Designing a helical minibinder for the cell division protein ZapA

The site on ZapA, here from Alphaproteobacteria, is largely helical, with leucines and other nonpolar side chains interspersed among arginines and glutamates. A binder must cover the nonpolar surface closely without stranding charged groups away from water. Every structure and every statement about binding here comes from computation, not experiment.

Target sequence: MAHVDIKVNGKAYTVTCEDGQEQRLTELAIYLDRHVAGLAETLGEIGEVRLLLLASLTLCDELFETRAELFSKSEAEKSDAQDEASALHLTEEQIELAVSRISTLTDRLRAAG

The starting binder has 63 residues and two helices: MSIFEIIRILPYPITIVAELLVSEMERQNDPESRREALAVLEFLRSATEEALREVREARRRRS

The predicted pose of the binder on its target:
Amino acid sequence: MAHVDIKVNGKAYTVTCEDGQEQRLTELAIYLDRHVAGLAETLGEIGEVRLLLLASLTLCDELFETRAELFSKSEAEKSDAQDEASALHLTEEQIELAVSRISTLTDRLRAAG
Amino acid sequence: MSIFEIIRILPYPITIVAELLVSEMERQNDPESRREALAVLEFLRSATEEALREVREARRRRS
């Protein structure tokens, strides 16, 4: 496991990632920071929790839109069926990991309170 | 935009938000904020689980 220092809305965080994923995580943090900064400029100081709530709603909306585009493009484009099957398999694995991690984090926070 | 480019932005940002939210709650140690954070985490999990179900269905249709 590796640790990456990122900065979102002016605050520093240390996030755990798999070895070799440090640069990818840094790029994703920049992407997230742009969403958060836009919300902060629009909404002013609303507190970190509410800001992260709104950022997460924005990302969830983007997740659903991206998934819809993935299946729509797959139907409209002449794609190799093997490439499409491989993409769906990789997507499933990554979503499974996300569900597991979010569940672990939720249980951790719930137990602490 | 190709399928492979789209894969790069699927659920990783949501996981990062979950990580940041828990880190912030552990730092603040505020019960009201903790309850709000739990609601956010449950929403994130639910949205991600729904995406998982739909990807699994899409894979079944292609098999």

Each variant is made from the best design so far, the current lead, and compared with it. Mutated positions belong to the binder, and the residues they contact belong to ZapA.

1. V55H replaces a second-helix valine that rests against ZapA T91 and E92. Should the binder carry it, its predicted affinity falls, and the starting design remains the lead. No reliable binding arrangement emerges, so the histidine's contacts are unknown. Its larger, polar ring may fit poorly in the valine's space.

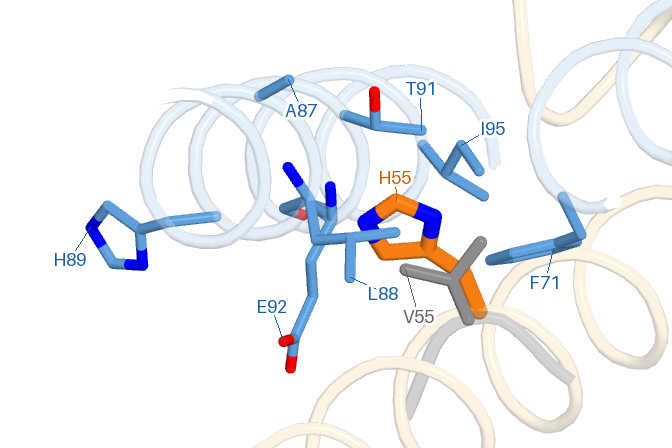
V55H overlaid on the earlier pose near ZapA T91 and E92, with the old side chain gray, the new one orange and target residues blue. Dashes in these pictures mark polar contacts in a single prediction; the description keeps to bonds found in a majority of the models.

2. I14L, E19F and R56N come together. In the first helix, I14 touches ZapA L59, C60 and L63, while E19 pairs with R101 and touches L105; in the second, R56 pairs with E92 and E96. The computed outcome is negative for binding, and the lead stands. The complex cannot be modelled with confidence. Lost charge pairs may contribute, but no one mutation can be blamed.

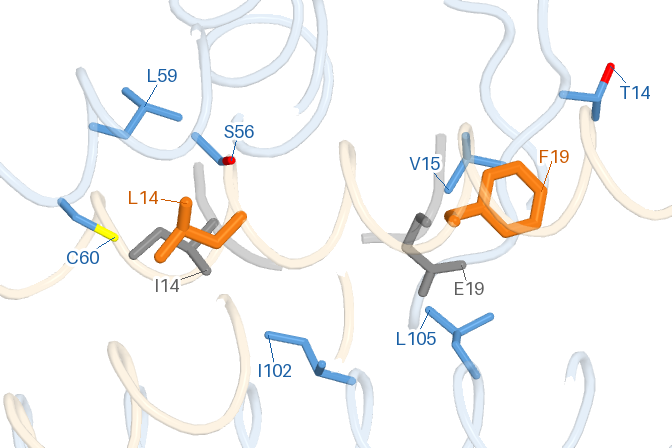
I14L and E19F near ZapA L59, C60 and L105.

3. F4P, M25A, V40G and T48L span both helices. F4 grazes ZapA A87, M25 meets V49 and L109, V40 meets L53, and T48 meets V99. The set appears to improve predicted binding, and all four are carried forward. P4, A25 and G40 make little or no contact, but L48 reaches ZapA I95, A98 and V99, and binder A18 and L41 gain I102. Better nonpolar packing is a plausible cause, though the credit cannot be divided.

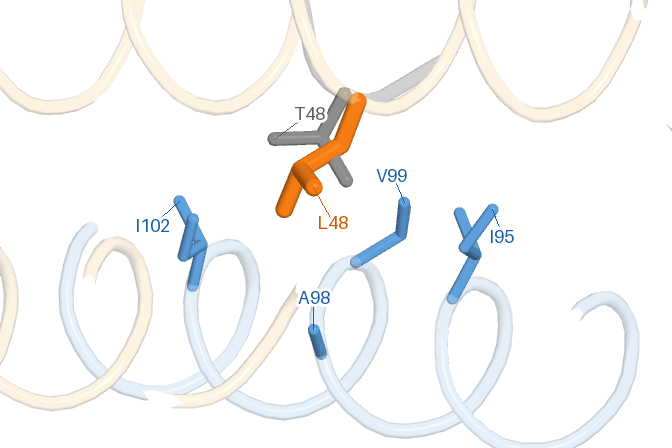
T48L among ZapA I95, A98, V99 and I102.

4. I16R changes a first-helix isoleucine lying against ZapA L25 and L28. Predicted binding strength is lower than for the current lead, which is kept. The arginine finds no stable partner and the binder shifts, losing contacts with ZapA L28, L32 and L63. A charge is probably unwelcome among these leucines.

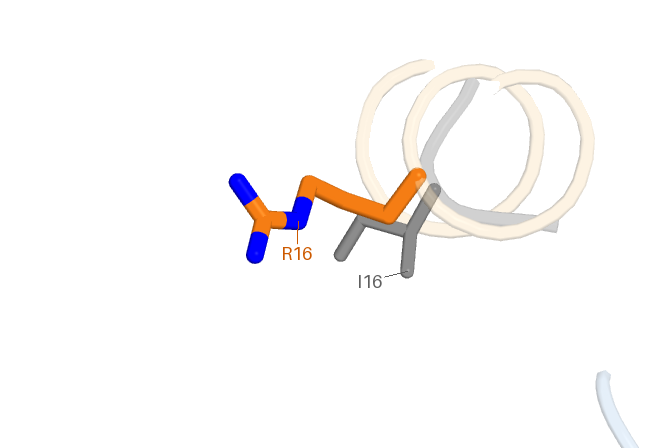
I16R, with the old binder overlaid on the new pose and no target residue close enough to draw.

5. E19M and E32S remove an acid from each helix. E19 pairs with ZapA R101 and touches L105; E32 pairs with R50. With both mutations, predicted affinity holds steady, and neither is adopted. M19 settles against ZapA V15, while S32 has no lasting contact. The salt bridges may be worth little, or new packing may offset their loss.

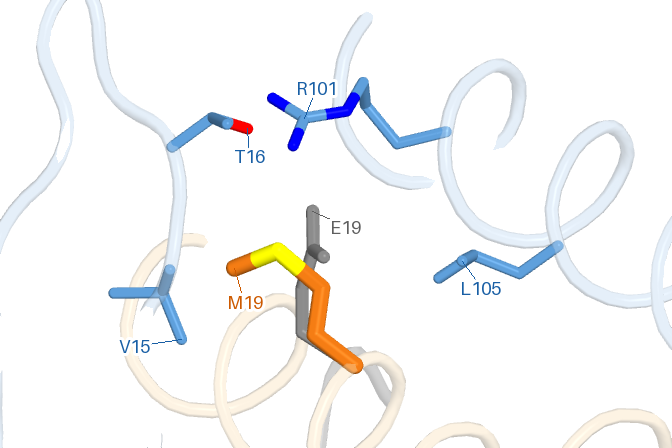
E19M near ZapA V15, T16, R101 and L105.

6. E49D and E54Q alter the second helix, where E49 touches ZapA V99 and E54 pairs with R67. The computed result is flat for binding, leaving the lead unchanged. The shorter D49 hardly reaches V99, and Q54 hydrogen-bonds to R67, apparently an adequate substitute for the ion pair.

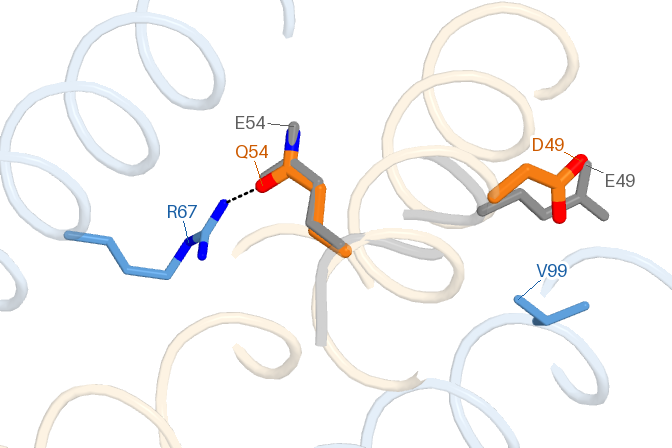
E54Q and E49D beside ZapA R67 and V99.

7. E32S and S33A lie at the start of the second helix, where E32 pairs with ZapA R50 and S33 brushes V49. They appear to have no effect on predicted binding and are set aside. A33 stays marginal, and the R50 bridge again disappears without evident cost, perhaps because water solvates both charges well.

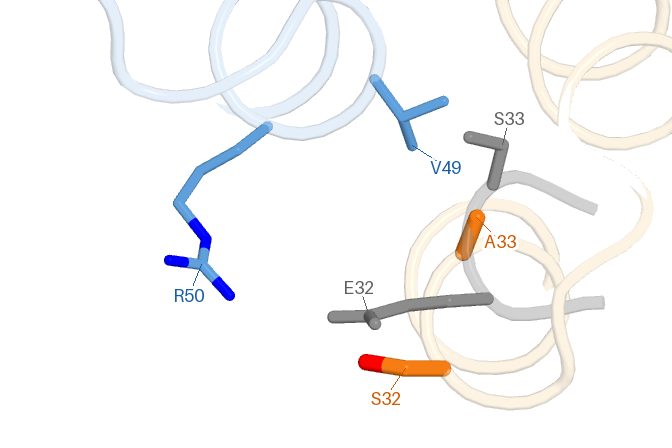
S33A and E32S near ZapA V49 and R50.

8. A51M lengthens a second-helix alanine that touches ZapA R67. Binding strength is predicted to be higher than for the current lead, and the mutation is retained. Methionine extends to ZapA F64 and I95. Its flexible, nonpolar chain likely fills space that alanine leaves empty, and here the gain traces to a single mutation.

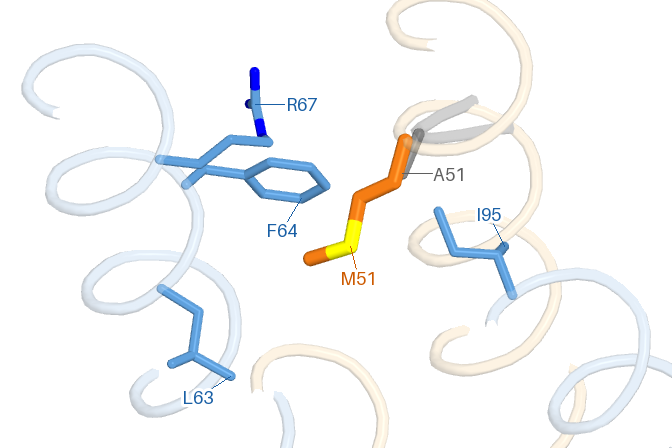
A51M among ZapA L63, F64, R67 and I95.

9. R62H sits near the binder's C-terminus. The arginine pairs with ZapA E84, touches A85 and hydrogen-bonds to the backbone of A81. Should the binder carry histidine, its expected affinity is about the same, so arginine stays. H62 hydrogen-bonds to E84 and rests on L88, which may compensate for the lost bridge.

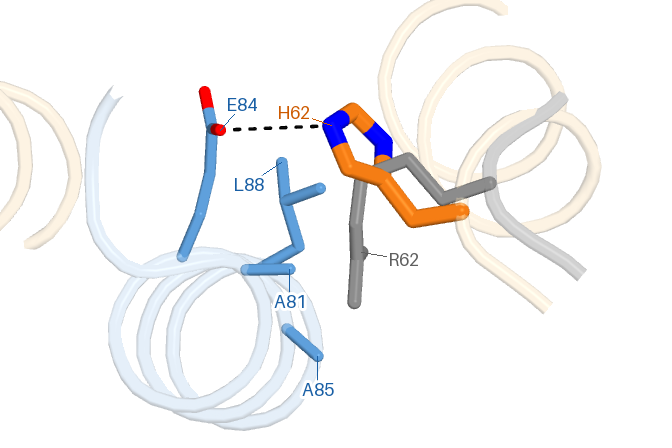
R62H beside ZapA A81, E84, A85 and L88.

10. P13L, L21A and A37V are combined. In the first helix, P13 touches ZapA L28 and L63, and L21 touches L52; in the second, A37 grazes V49 and L109. The computed outcome is positive for binding, and all three join the lead. L13 meets ZapA L28, Y31 and L32, V37 meets L53 and L109, and A21 makes only faint contact. Added packing may explain the gain, as may a more regular helix without the proline, but the effects are not separated.

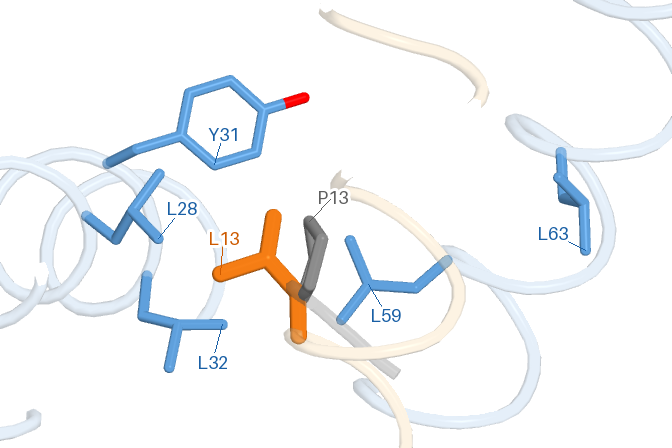
P13L near ZapA L28, Y31 and L32.

11. E24A and R59I remove a charge from each helix. E24 pairs with ZapA K11 and touches E48 and V49; R59 pairs with E92, touches L88 and hydrogen-bonds to H89. Together they appear to improve modelled binding, and both are kept. I59 lies against L88, H89 and E92, A24 touches E48, and binder R27 now pairs with E48. Removing an acid beside ZapA E48 may relieve repulsion, though either mutation could be responsible.

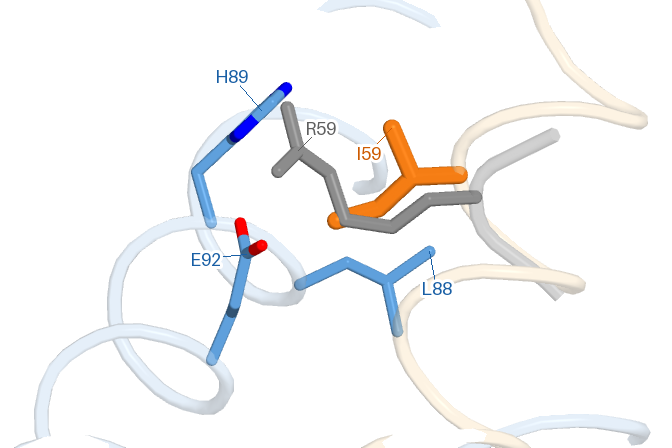
R59I against ZapA L88, H89 and E92.

12. I3V shortens a residue near the binder's N-terminus that touches ZapA E69. Predicted binding strength is level with the current lead, which stands. V3 only skims ZapA L70, suggesting that this peripheral position contributes little.

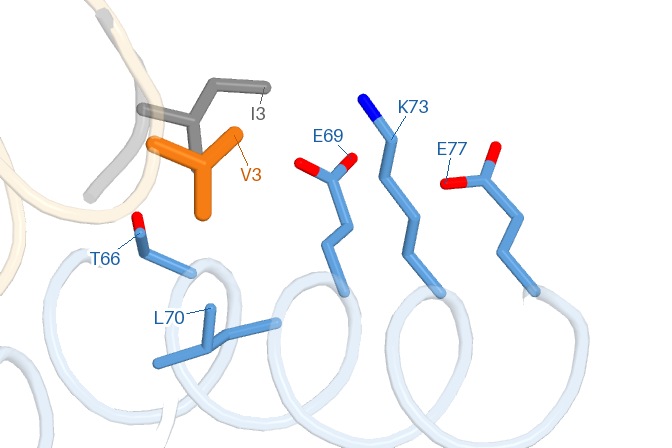
I3V near ZapA E69 and L70.

13. T15V and R62H affect different helices. T15 lies against ZapA A98 and R101, while R62 now engages E84, L88 and the backbone of F71. With this pair, predicted affinity falls, and both are discarded. V15 adds ZapA I102 and H62 hydrogen-bonds to E84, but binder E19 loses contacts with ZapA V15 and T16. Since R62H alone is neutral in an earlier lead, suspicion falls on T15V, although its own contacts do not explain the decline.

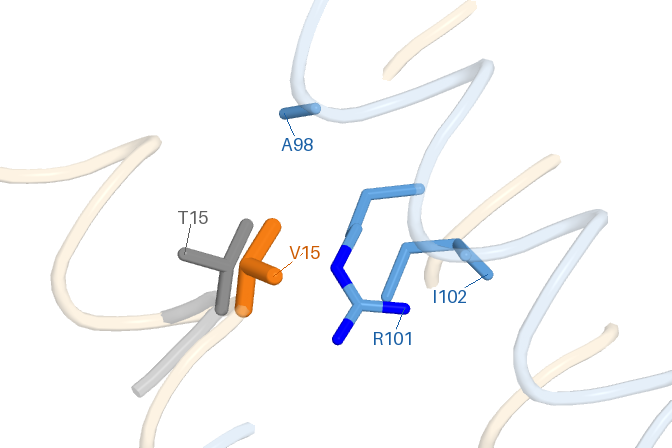
T15V beside ZapA A98, R101 and I102.

14. P4V, I14L, F43Y and A58E make two changes in each helix. P4 has no regular partner, I14 touches ZapA L59 and C60, F43 touches L57, and A58 touches L88. The computed effect on binding is flat, and none is adopted. L14 and Y43 keep the same partners, E58 adds ZapA F71, and V4 makes only glancing contact. Leucine thus seems tolerable at 14, making it a less likely culprit in variant 2.

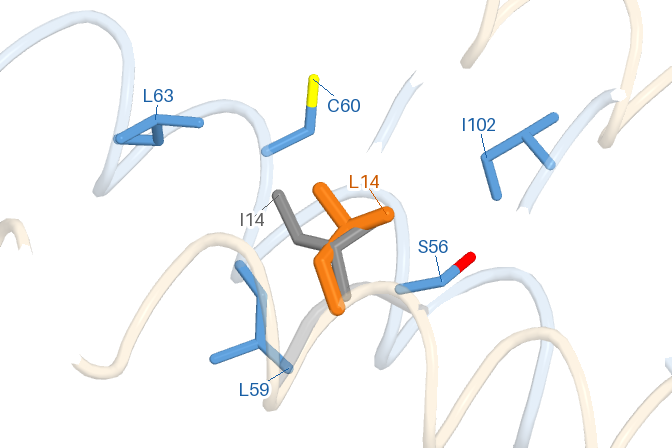
I14L near ZapA L59, C60 and L63.

15. S23Q and E36L replace a first-helix serine hydrogen-bonded to ZapA R108 and a second-helix glutamate paired with R50. They appear to leave predicted binding unchanged, and the lead stands. Q23 bonds instead to the backbone of ZapA T14, and L36 still rests on R50. Contact with the arginine's hydrocarbon stem may suffice.

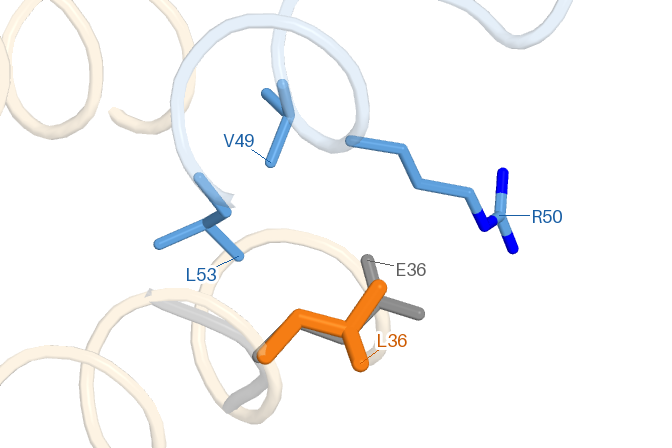
E36L near ZapA V49, R50 and L53.

16. I3V and S23Q recur with L44M. I3 touches ZapA E69, S23 bonds to R108, and L44, in the second helix, lies on S56 and C60. Computed binding strength is level with the current lead, so none is retained. V3 keeps E69, Q23 again finds the T14 backbone, and M44 adds ZapA I102. Contacts lost at ZapA L32 and A55 may cancel any benefit.

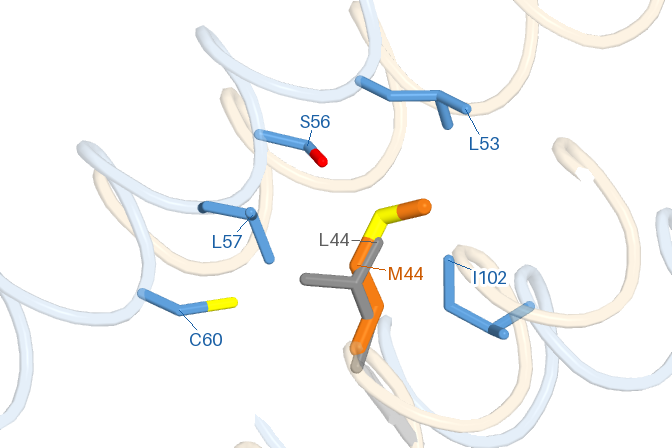
L44M among ZapA S56, C60 and I102.

17. I6K and L20A, both in the first helix, accompany R62H. I6 has no consistent partner, L20 touches ZapA V8, Y13 and L52, and R62 engages E84, L88 and the F71 backbone. Should the binder carry all three, its predicted affinity holds steady, and the lead is unchanged. K6 pairs with ZapA E62 and touches T66, A20 loses V8, and H62 keeps only L88. Gains and losses may balance.

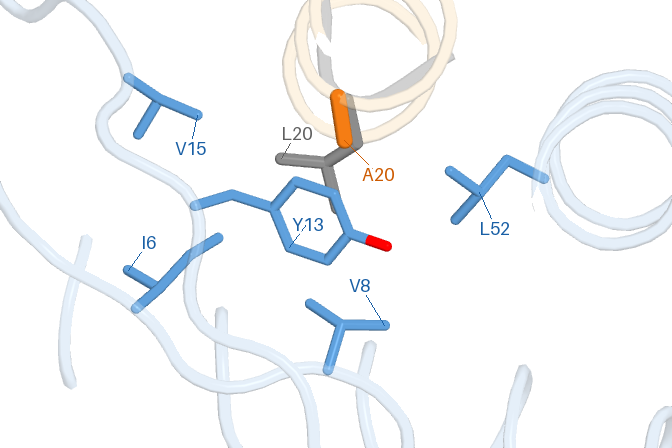
L20A near ZapA V8, Y13 and L52.

The best design overall is variant 11, which carries F4P, P13L, L21A, E24A, M25A, A37V, V40G, T48L, A51M and R59I. Its interface is modelled confidently, and it is predicted to bind far better than the starting design.

Final sequence: MSIPEIIRILPYLITIVAELAVSAAERQNDPESRREVLAGLEFLRSALEEMLREVREAIRRRS

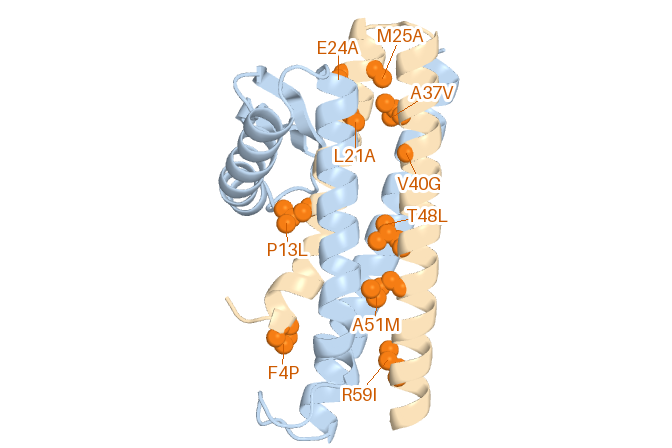
The final complex, with ZapA pale blue, the binder pale orange and side chains that differ from the start as orange spheres.

The predictions favor nonpolar coverage by both helices. In the first, binder L13, I16 and V17 cover ZapA L25, L28, Y31 and L32, while L10 and I14 meet L59, C60 and L63. In the second, binder L41, L44, L48 and L52 supply aliphatic packing. The clearest preference is for a long nonpolar side chain at 51, reaching ZapA F64 and I95. Leucine at 13 and 48, valine at 37, alanine at 24 and isoleucine at 59 are favored only as members of groups.

Polar contacts at binder positions 23, 32, 36, 54 and 62 look negotiable, and an extra contact does not guarantee a predicted gain. The models argue against arginine at 16 and histidine at 55, where aliphatic side chains fare better. Less certainly, they favor keeping threonine at 15 and not removing the charges at 19 and 56 together.